# Fitting a minibinder to a Caldilineaceae lipocalin-like domain

The surface covered by this binder was mostly loops, with a few strand residues among them. It offered a methionine, several phenylalanines, an arginine, a loop carrying two glutamates, and stretches of backbone available for hydrogen bonding. It belonged to a lipocalin-like domain-containing protein from Caldilineaceae, and the binder was a helical minibinder of 79 residues.

Target sequence: MQIQPIVGAWHVAIKIEGNAKGFDAIYTFYADGNFLDVNSLREANPGVWSETEDTYIATFWGFGFDMQGQTNAKAKVRLAIKMEDADHFTANGRTDVYDLAGRLIEHEFSGPVTLEGVRAKVESPLLDATS

Starting binder sequence: SEIDELKEMYLSVVENDSDAEAEVLVKSMERVAAENGGASLSGLSDFDAIVFKAIWNELAMYLKKKGNDELLAELREVI

Predicted structure:
């Protein structure tokens, strides 16, 4: 089975509609179709991805919490991803938030998102020098 | 705790339906975030960061329902 171009780790900048700051993440697309988002908001959100005709789609999930720190929600993020070249992608998507009974609820993080990704590459800790 | 104080401020905002108290709370959340690593909240414990985000979301929803778009936009700059 050929390795899909999206496979690997990526540095991602995320923009939520209406939020000027955005936030960062590291995405990993595994060859087996699993996905992981680890982000600067201190979240780790697993999911899955698949190839479509000329793009990729990903779906991943995270938990939300109330003011007592108790789990009260589950977020679902769905992305449509386009490779711009071997080392860059753009994506559009949306976040939907559900209560624990599976009903859609309002949440400030829900709605449209846009992303830009740059492939993470292996870096040597040493300079390659004979001097 | 600092986060407990933010929660109490939020409850007061809702109980009193007070735009002035909401503004004070937004300013307090701005300060707490700025003092604790900015939008990442990296200076807070994991539990405090969770509770901070919960308060942030509840206040955002409150301001949206009240149509206070100016203060909502300011709150969105916090994280």
């Amino acid at each position: 089975m050929q390795i899909q171009p999206i496979v690997g780790a990526w540095h991602v900048a995320i923009k939520i509609e209406g939020n000027a700051k955005g936030f960062d993440a590291i995405y990993t697309f595994y060859a087996d179709g699993n996905f992981l988002d680890v982000n600067s908001l201190r979240e780790a959100n697993p999911g899955v991805w698949s190839e479509t005709e000329d793009t990729y789609i990903a779906t991943f999930w995270g938990f939300g919490f109330d003011m007592q720190g108790q789990t009260n929600a589950k977020a679902k993020v769905r992305l449509a991803i386009k490779m711009e070249d071997a080392d860059h992608f753009t994506a559009n998507g949306r976040t939907d938030v559900y209560d624990l009974a599976g009903r859609l609820i309002e949440h400030e993080f829900s709605g449209p998102v846009t992303l830009e990704g740059v492939r993470a590459k292996v870096e040597s800790p040493l300079l390659d020098a004979t001097s | 705790s600092e986060i407990d104080e933010l929660k109490e401020m939020y409850l007061s905002v809702v109980e009193n339906d007070s735009d002035a108290e909401a503004e004070v709370l937004v300013k307090s959340m701005e300060r707490v975030a700025a003092e604790n690593g900015g939008a990442s909240l990296s200076g807070l414990s994991d539990f405090d960061a969770i509770v901070f985000k919960a308060i942030w979301n509840e206040l955002a929803m409150y301001l949206k329902k009240k149509g206070n778009d100016e203060l909502l936009a300011e709150l969105r700059e916090v994280i």

Binder helix 3 ran across the site, with helix 1 beside target M67, a loop against target R42, and helix 4 reaching target K21 and E108. Target residues are labelled as such throughout, and all others are the binder's. Each mutant was made from the working design, meaning the best one so far. All structures and outcomes came from computed predictions, and none was measured.

## 1. K53N and R76H

K53 hydrogen-bonded to the backbone of target L41, and R76 formed a salt bridge with target E108. Replacing them with asparagine and histidine hurt predicted binding, so the starting design stayed. N53 scarcely reached target L41, while H76 lay against target N19 and hydrogen-bonded to target E108. The shorter side chains probably gave up useful reach and charge, though either could have caused the loss.

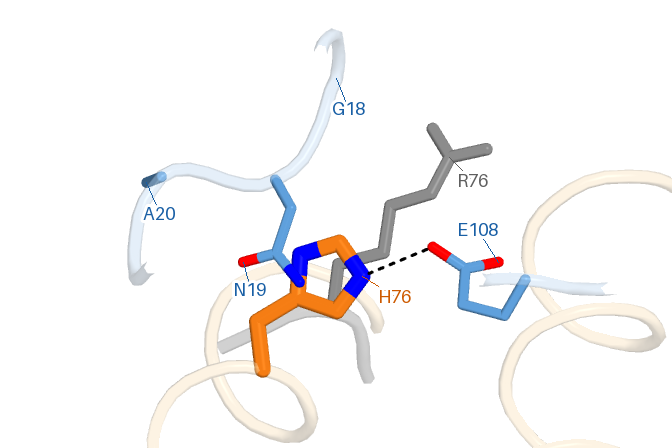
R76H, with the old side chain in gray, the new one in orange, and target G18, N19, A20 and E108 in blue. Here and below, any dashes link polar atoms that lie close in one sampled model; a bond that most other predictions lack is treated as absent in the text.

## 2. W56F

W56, in helix 3, rested on target E108 and F109. Carrying W56F, the binder was predicted to attach more firmly, and this became the working design. F56 touched the same two residues, so the contacts did not explain the gain. The smaller ring may simply have fitted more easily.

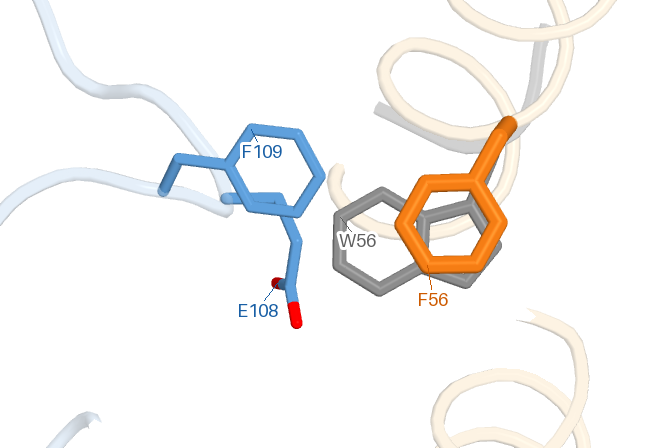
W56F beside target E108 and F109.

## 3. E58D and R76T

E58, in helix 3, leaned on target M67, while R76 lay along target N19 and paired with target E108. With E58D and R76T, predicted binding suffered badly, and both were dropped. The mutant could not be placed reliably on the target, leaving no new contacts to interpret.

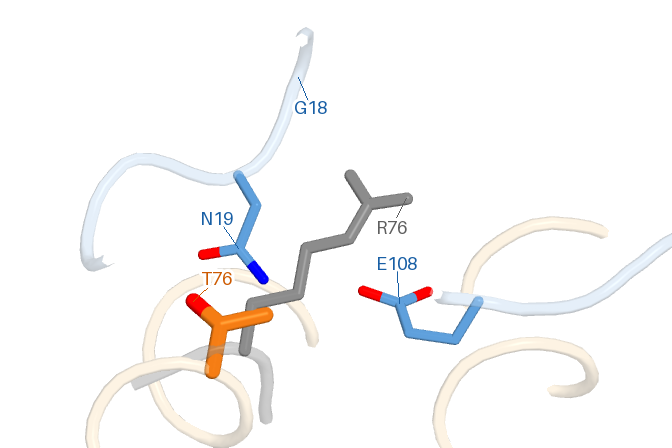
R76T with target G18, N19 and E108.

## 4. I3V, K7R, M61L and I79F

In helix 1, I3 had no consistent partner, and K7 touched target M67 and hydrogen-bonded to its backbone. M61 covered target E106, H107 and E108, and the terminal I79 grazed target K21, L41 and F109. The predicted affinity with all four mutations exceeded that of the working design, and they were carried forward.

F79 settled against target L41 and F109 and made main-chain hydrogen bonds with target K21 and G22. V3 and R7 behaved like their predecessors, and L61 kept only target E106. Elsewhere, K53 gained a salt bridge with target E43, and target R42 exchanged contact with A49 for a bond to the S42 backbone. An aromatic anchor for the terminus seemed the likeliest benefit, but I79F was never tested alone.

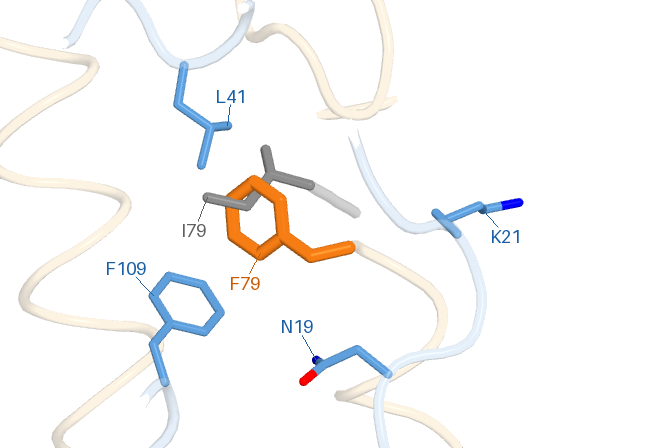
I79F among target N19, K21, L41 and F109.

## 5. Y10F

Y10, in helix 1, sat against target M67. Modeling suggested that, upon Y10F, the binder retained about the same affinity, and the tyrosine stayed. F10 kept the contact, so the hydroxyl apparently added little. Target R42 shifted back from the S42 backbone to A49.

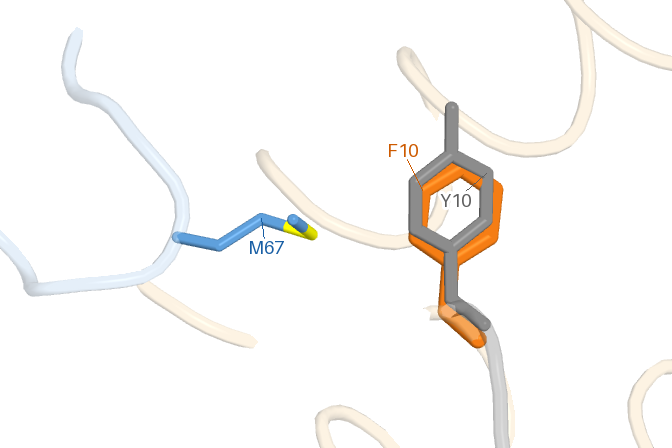
Y10F next to target M67.

## 6. D46G and R76Q

Two salt bridges were involved here, D46 with target R42 and R76 with target E108. Substituting glycine and glutamine hurt modelled binding, and neither was kept. G46 hardly met target R42, which also lost its bond to S42. Q76 hydrogen-bonded to target E108 and the target G18 backbone, and K64 picked up a salt bridge with target E108. These replacements apparently fell short, although glycine may also have loosened helix 3.

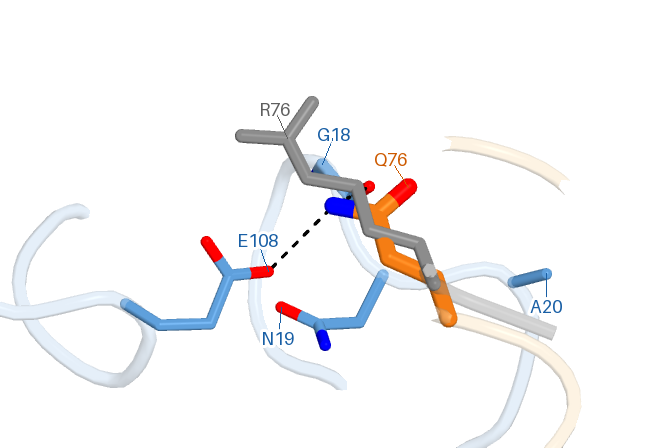
R76Q with target G18, N19, A20 and E108.

## 7. L11P, L41D, L44V and E77M

The backbones of loop residues L41 and L44 hydrogen-bonded to target R42. L11 brushed target M67, and E77 brushed target A20 and K21. Carrying these four mutations, the binder was expected to attach less firmly, and the set was discarded.

Both loop bonds disappeared, along with that of S42, and P11 made no lasting contact. M77 rested on target A20, but K53 and F79 each lost a bond to the target backbone. The loop's side chains may have shaped its backbone for target R42, and proline could also have disturbed helix 1.

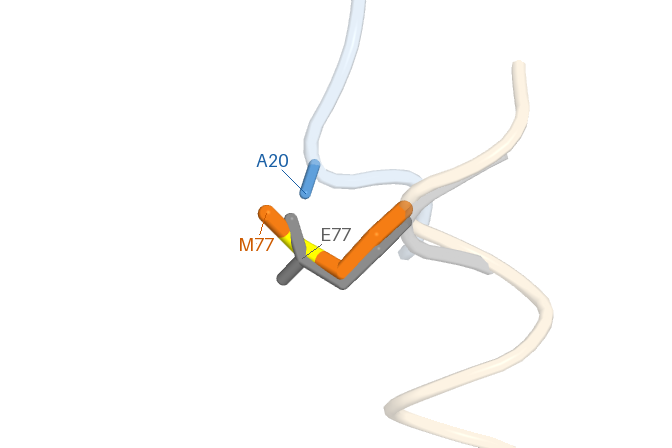
E77M beside target A20.

## 8. I50N

I50, in helix 3, lay against target F65. The computed affinity with I50N roughly equalled that of the working design, which was retained. N50 still met the ring, suggesting that this contact did not require a hydrophobic side chain. K53 gained packing against target L41, while F79 lost its main-chain bonds at no evident net cost.

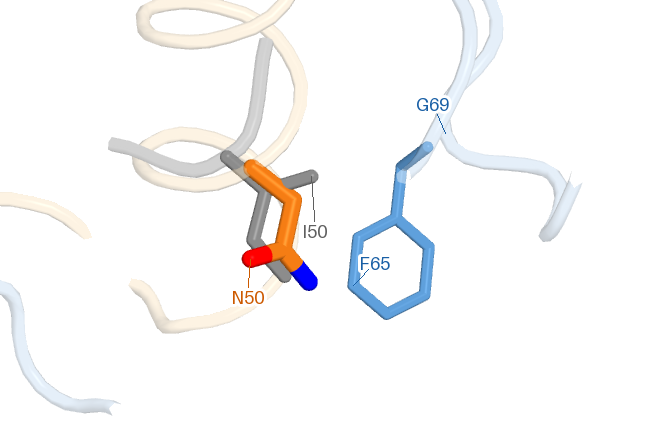
I50N near target F65 and G69.

## 9. Y10A

Y10A removed the whole ring that touched target M67. Modeling suggested that the binder's affinity was essentially retained, and the mutation was not adopted. A10 still contacted the methionine and L11 joined it, perhaps compensating for the missing ring. F79 lost its bond to target G22.

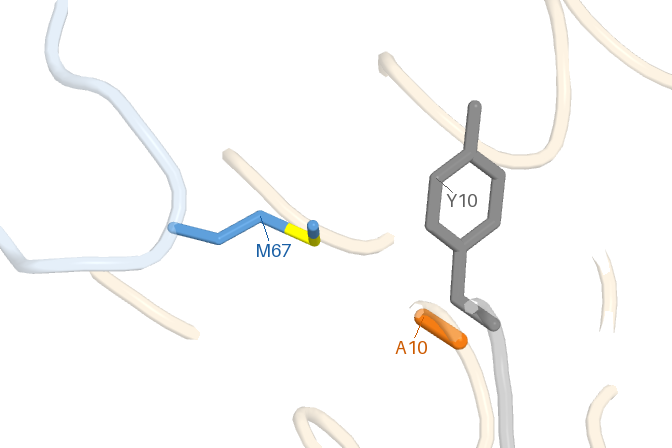
Y10A next to target M67.

## 10. S40L, L41F, E58Y and R76M

Binder S40 skimmed target S40 and R42, and the L41 backbone bonded to target R42. E58 touched target M67, and R76 paired with target E108. Together, the four mutations greatly hurt predicted binding and were rejected.

L40 met target S40, F41 kept the backbone bond, and Y58 added a hydrogen bond to target N72. M76 lay against target N19 and E108 with no charge to offer. K64 swung from target E106 to target E108, K65 took its place, and F56 lost contact with target E108. Disturbing this acidic loop may have outweighed the added contacts.

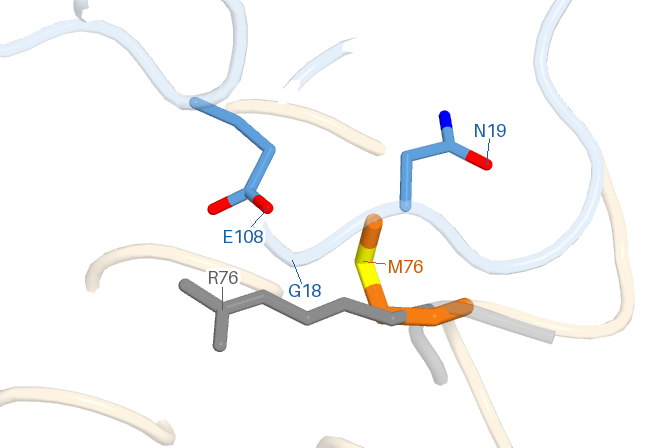
R76M with target G18, N19 and E108.

## 11. L61Y and R76M

L61 rested on target E106, near the salt bridge between R76 and target E108. With L61Y and R76M, modelled binding suffered severely, and the working design stood. No dependable bound arrangement emerged, so crowding by the tyrosine and loss of the charge remained only guesses.

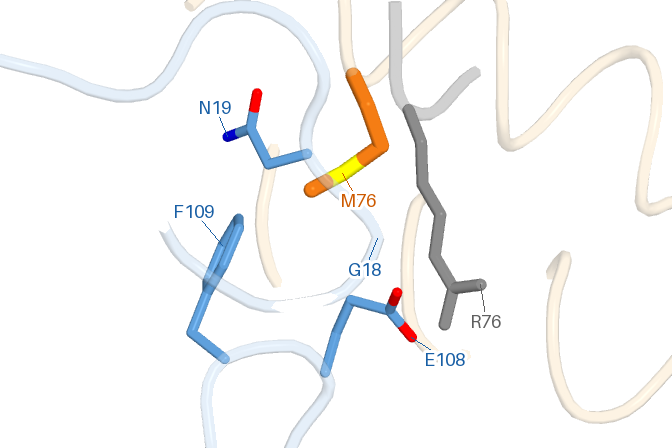
R76M with target G18, N19, E108 and F109.

## 12. R76L and F79D

R76 held target E108, while F79 lay on target L41 and F109 and bonded to the backbone of target K21 and G22. Carrying R76L and F79D, the binder was predicted to attach far less firmly, and both were discarded. Its placement was too uncertain to assign contacts. Plausibly, removing a positive charge near glutamate and putting a carboxylate on a hydrophobic patch weakened two neighbouring anchors.

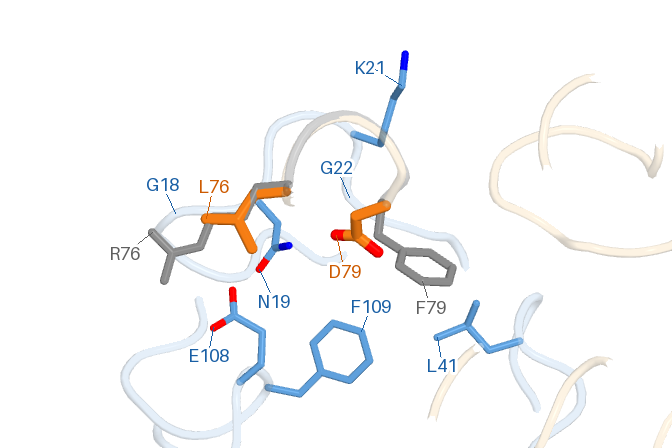
F79D and R76L laid onto the earlier design's pose, with target residues including K21, G22, L41, E108 and F109.

## 13. D46R and L59A

D46 formed a salt bridge with target R42, whereas L59, further along helix 3, had no regular target contact. The predicted affinity conferred by D46R and L59A exceeded that of the working design, and both were adopted.

R46 lay along target R42 and hydrogen-bonded to its backbone, while A59 stayed off the interface. Binder L41 now touched target L41, K53 traded its hydrogen bond for packing against target L41 and F109, and S42 lost its bond. Arginine's reach to the backbone may have offset the like charges, but an indirect effect of L59A could not be excluded.

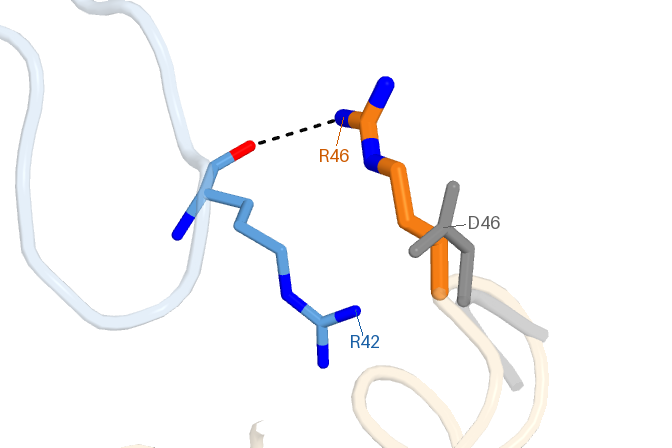
D46R beside target R42.

## 14. L11A, S45Q, R46H and F79M

L11 and S45 only grazed target M67 and R42, respectively. R46 bonded to the target R42 backbone, and F79 engaged target K21, G22, F23 and F109. Modeling suggested that, upon these four mutations, the binder lost affinity, so none was kept.

A11 and Q45 made little or no contact. H46 touched target R42 without the hydrogen bond, and M79 retained only target F109. The thinner contacts at positions 46 and 79 were the likeliest causes.

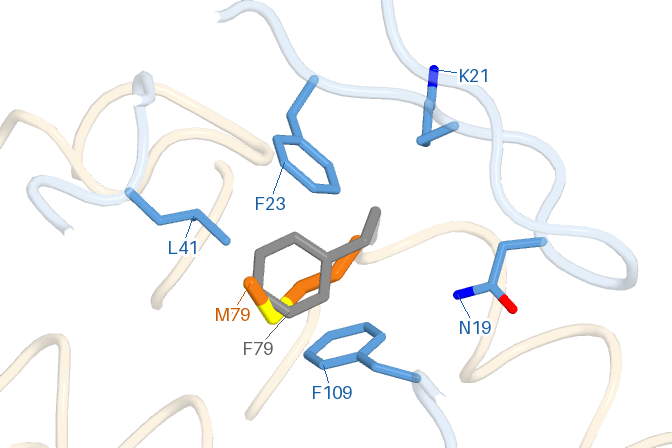
F79M among target N19, K21, F23, L41 and F109.

## 15. Y10F

Y10 still lay on target M67 when Y10F came up in the newer background. It made no appreciable difference to predicted binding and was left out. F10 preserved the contact, again suggesting a dispensable hydroxyl.

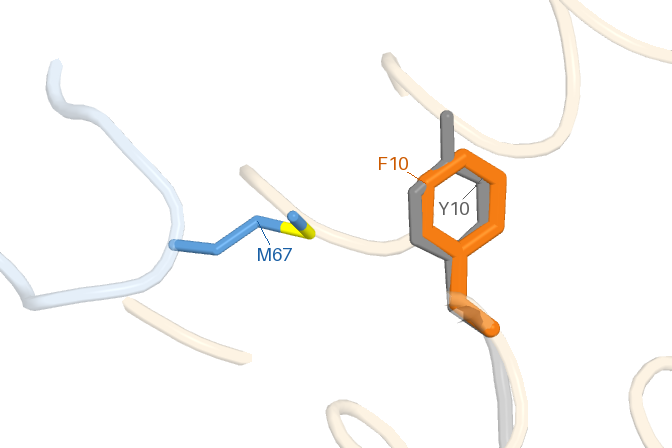
Y10F beside target M67.

## 16. A49N and E77D

A49, in helix 3, lightly touched target R42, and the E77 backbone hydrogen-bonded to target K21. With A49N and E77D, computed binding suffered heavily, and the pair was dropped.

Both new residues made only glancing contacts. Positions 77 and 79 lost their bonds to target K21, L41 lost its bond to target R42, and L61 left target H107. Such scattered losses suggested a shift in the binder's seating, which either mutation might have started.

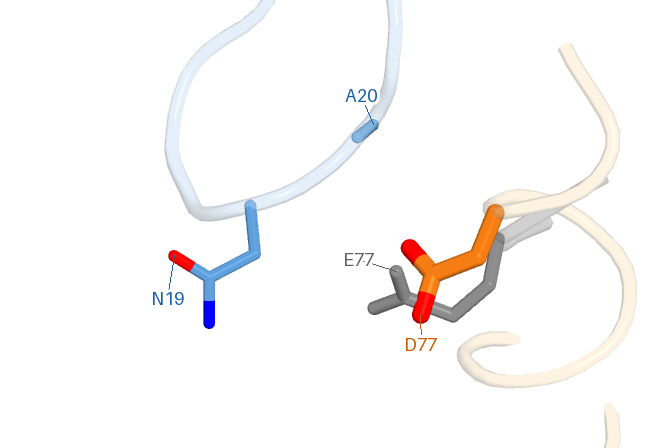
E77D near target N19 and A20.

## 17. E77T

Here E77, with its backbone bond to target K21, changed alone. The predicted affinity with E77T about matched that of the working design, which stayed. T77 merely brushed target A20 and K21, so losing that bond was probably not enough to explain the previous mutant.

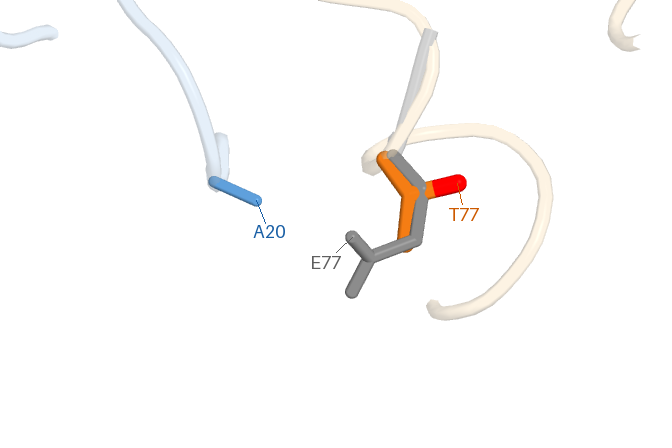
E77T beside target A20.

## 18. A39Y and R76H

Loop residue A39 just reached target K21 and L41, and R76 paired with target E108. Modeling suggested that, upon A39Y and R76H, the binder lost affinity, and neither was retained.

Y39 covered target G22 and F23. H76 touched target N19 and hydrogen-bonded to target G18, A20 and E108, while K64 moved from target E106 to target E108. However, F79 lost target F23, and E77 lost its bond. The tyrosine may have competed with F79, and histidine's hydrogen bonds may have been a poor exchange for arginine's charge.

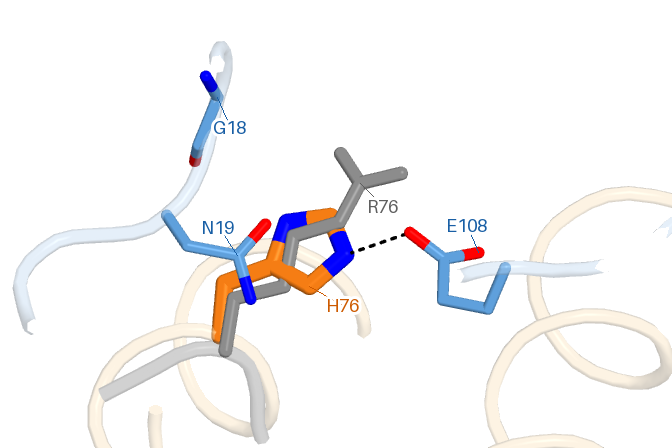
R76H with target G18, N19 and E108.

## 19. F56L and R76N

F56 rested on target E108 and F109, and R76 formed its salt bridge with the same glutamate. The predicted affinity with F56L and R76N trailed that of the working design, so both were rejected. L56 kept only target F109, N76 scarcely reached target E108, and backbone bonds to target K21 and G22 were lost. N57 moved against target E108, but apparently could not make up for the two smaller side chains.

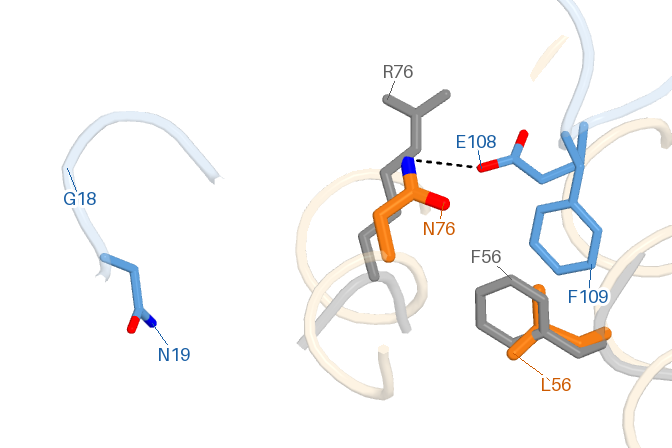
R76N and F56L with target G18, N19, E108 and F109.

## The final design and what this target wants

The best design was mutant 13, which carried I3V, K7R, D46R, W56F, L59A, M61L and I79F. It was predicted to bind far better than the starting design, and its interface was modelled with confidence.

Final binder sequence: SEVDELREMYLSVVENDSDAEAEVLVKSMERVAAENGGASLSGLSRFDAIVFKAIFNEAALYLKKKGNDELLAELREVF

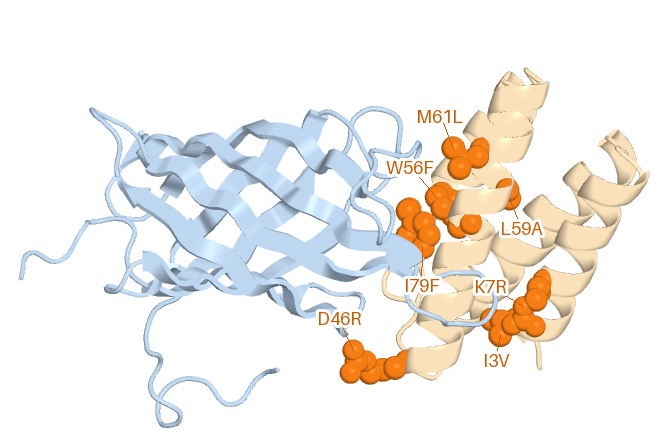
The final complex, with the target in pale blue, the binder in pale orange, and side chains that differ from the start as orange spheres.

At target E108 and F109, the predictions favor arginine at position 76 and phenylalanine at 56. W56F was the only gain traced to a single mutation. Every mutant that replaced R76 fared worse, which argues for a long, positively charged side chain, although each also carried other changes. Phenylalanine at 79, against target F23 and F109, and arginine at 46, reaching the target R42 backbone, are likewise favored only on the evidence of combined mutations.

Around these positions, the models support keeping the L41 and L44 loop against target R42, lysines 53 and 64 opposite target E43 and E106, and the nonpolar V51, A54 and I55 around target M67. Position 10 tolerated phenylalanine or alanine, 50 asparagine, and 77 threonine. The predictions discourage removing the charge at 76, giving up the ring at 56 or 79, remodelling the loop while putting proline in helix 1, and combining A49N with E77D. Extra contacts from bulky residues at 39, 40 or 58 did not rescue predicted binding when R76 was missing.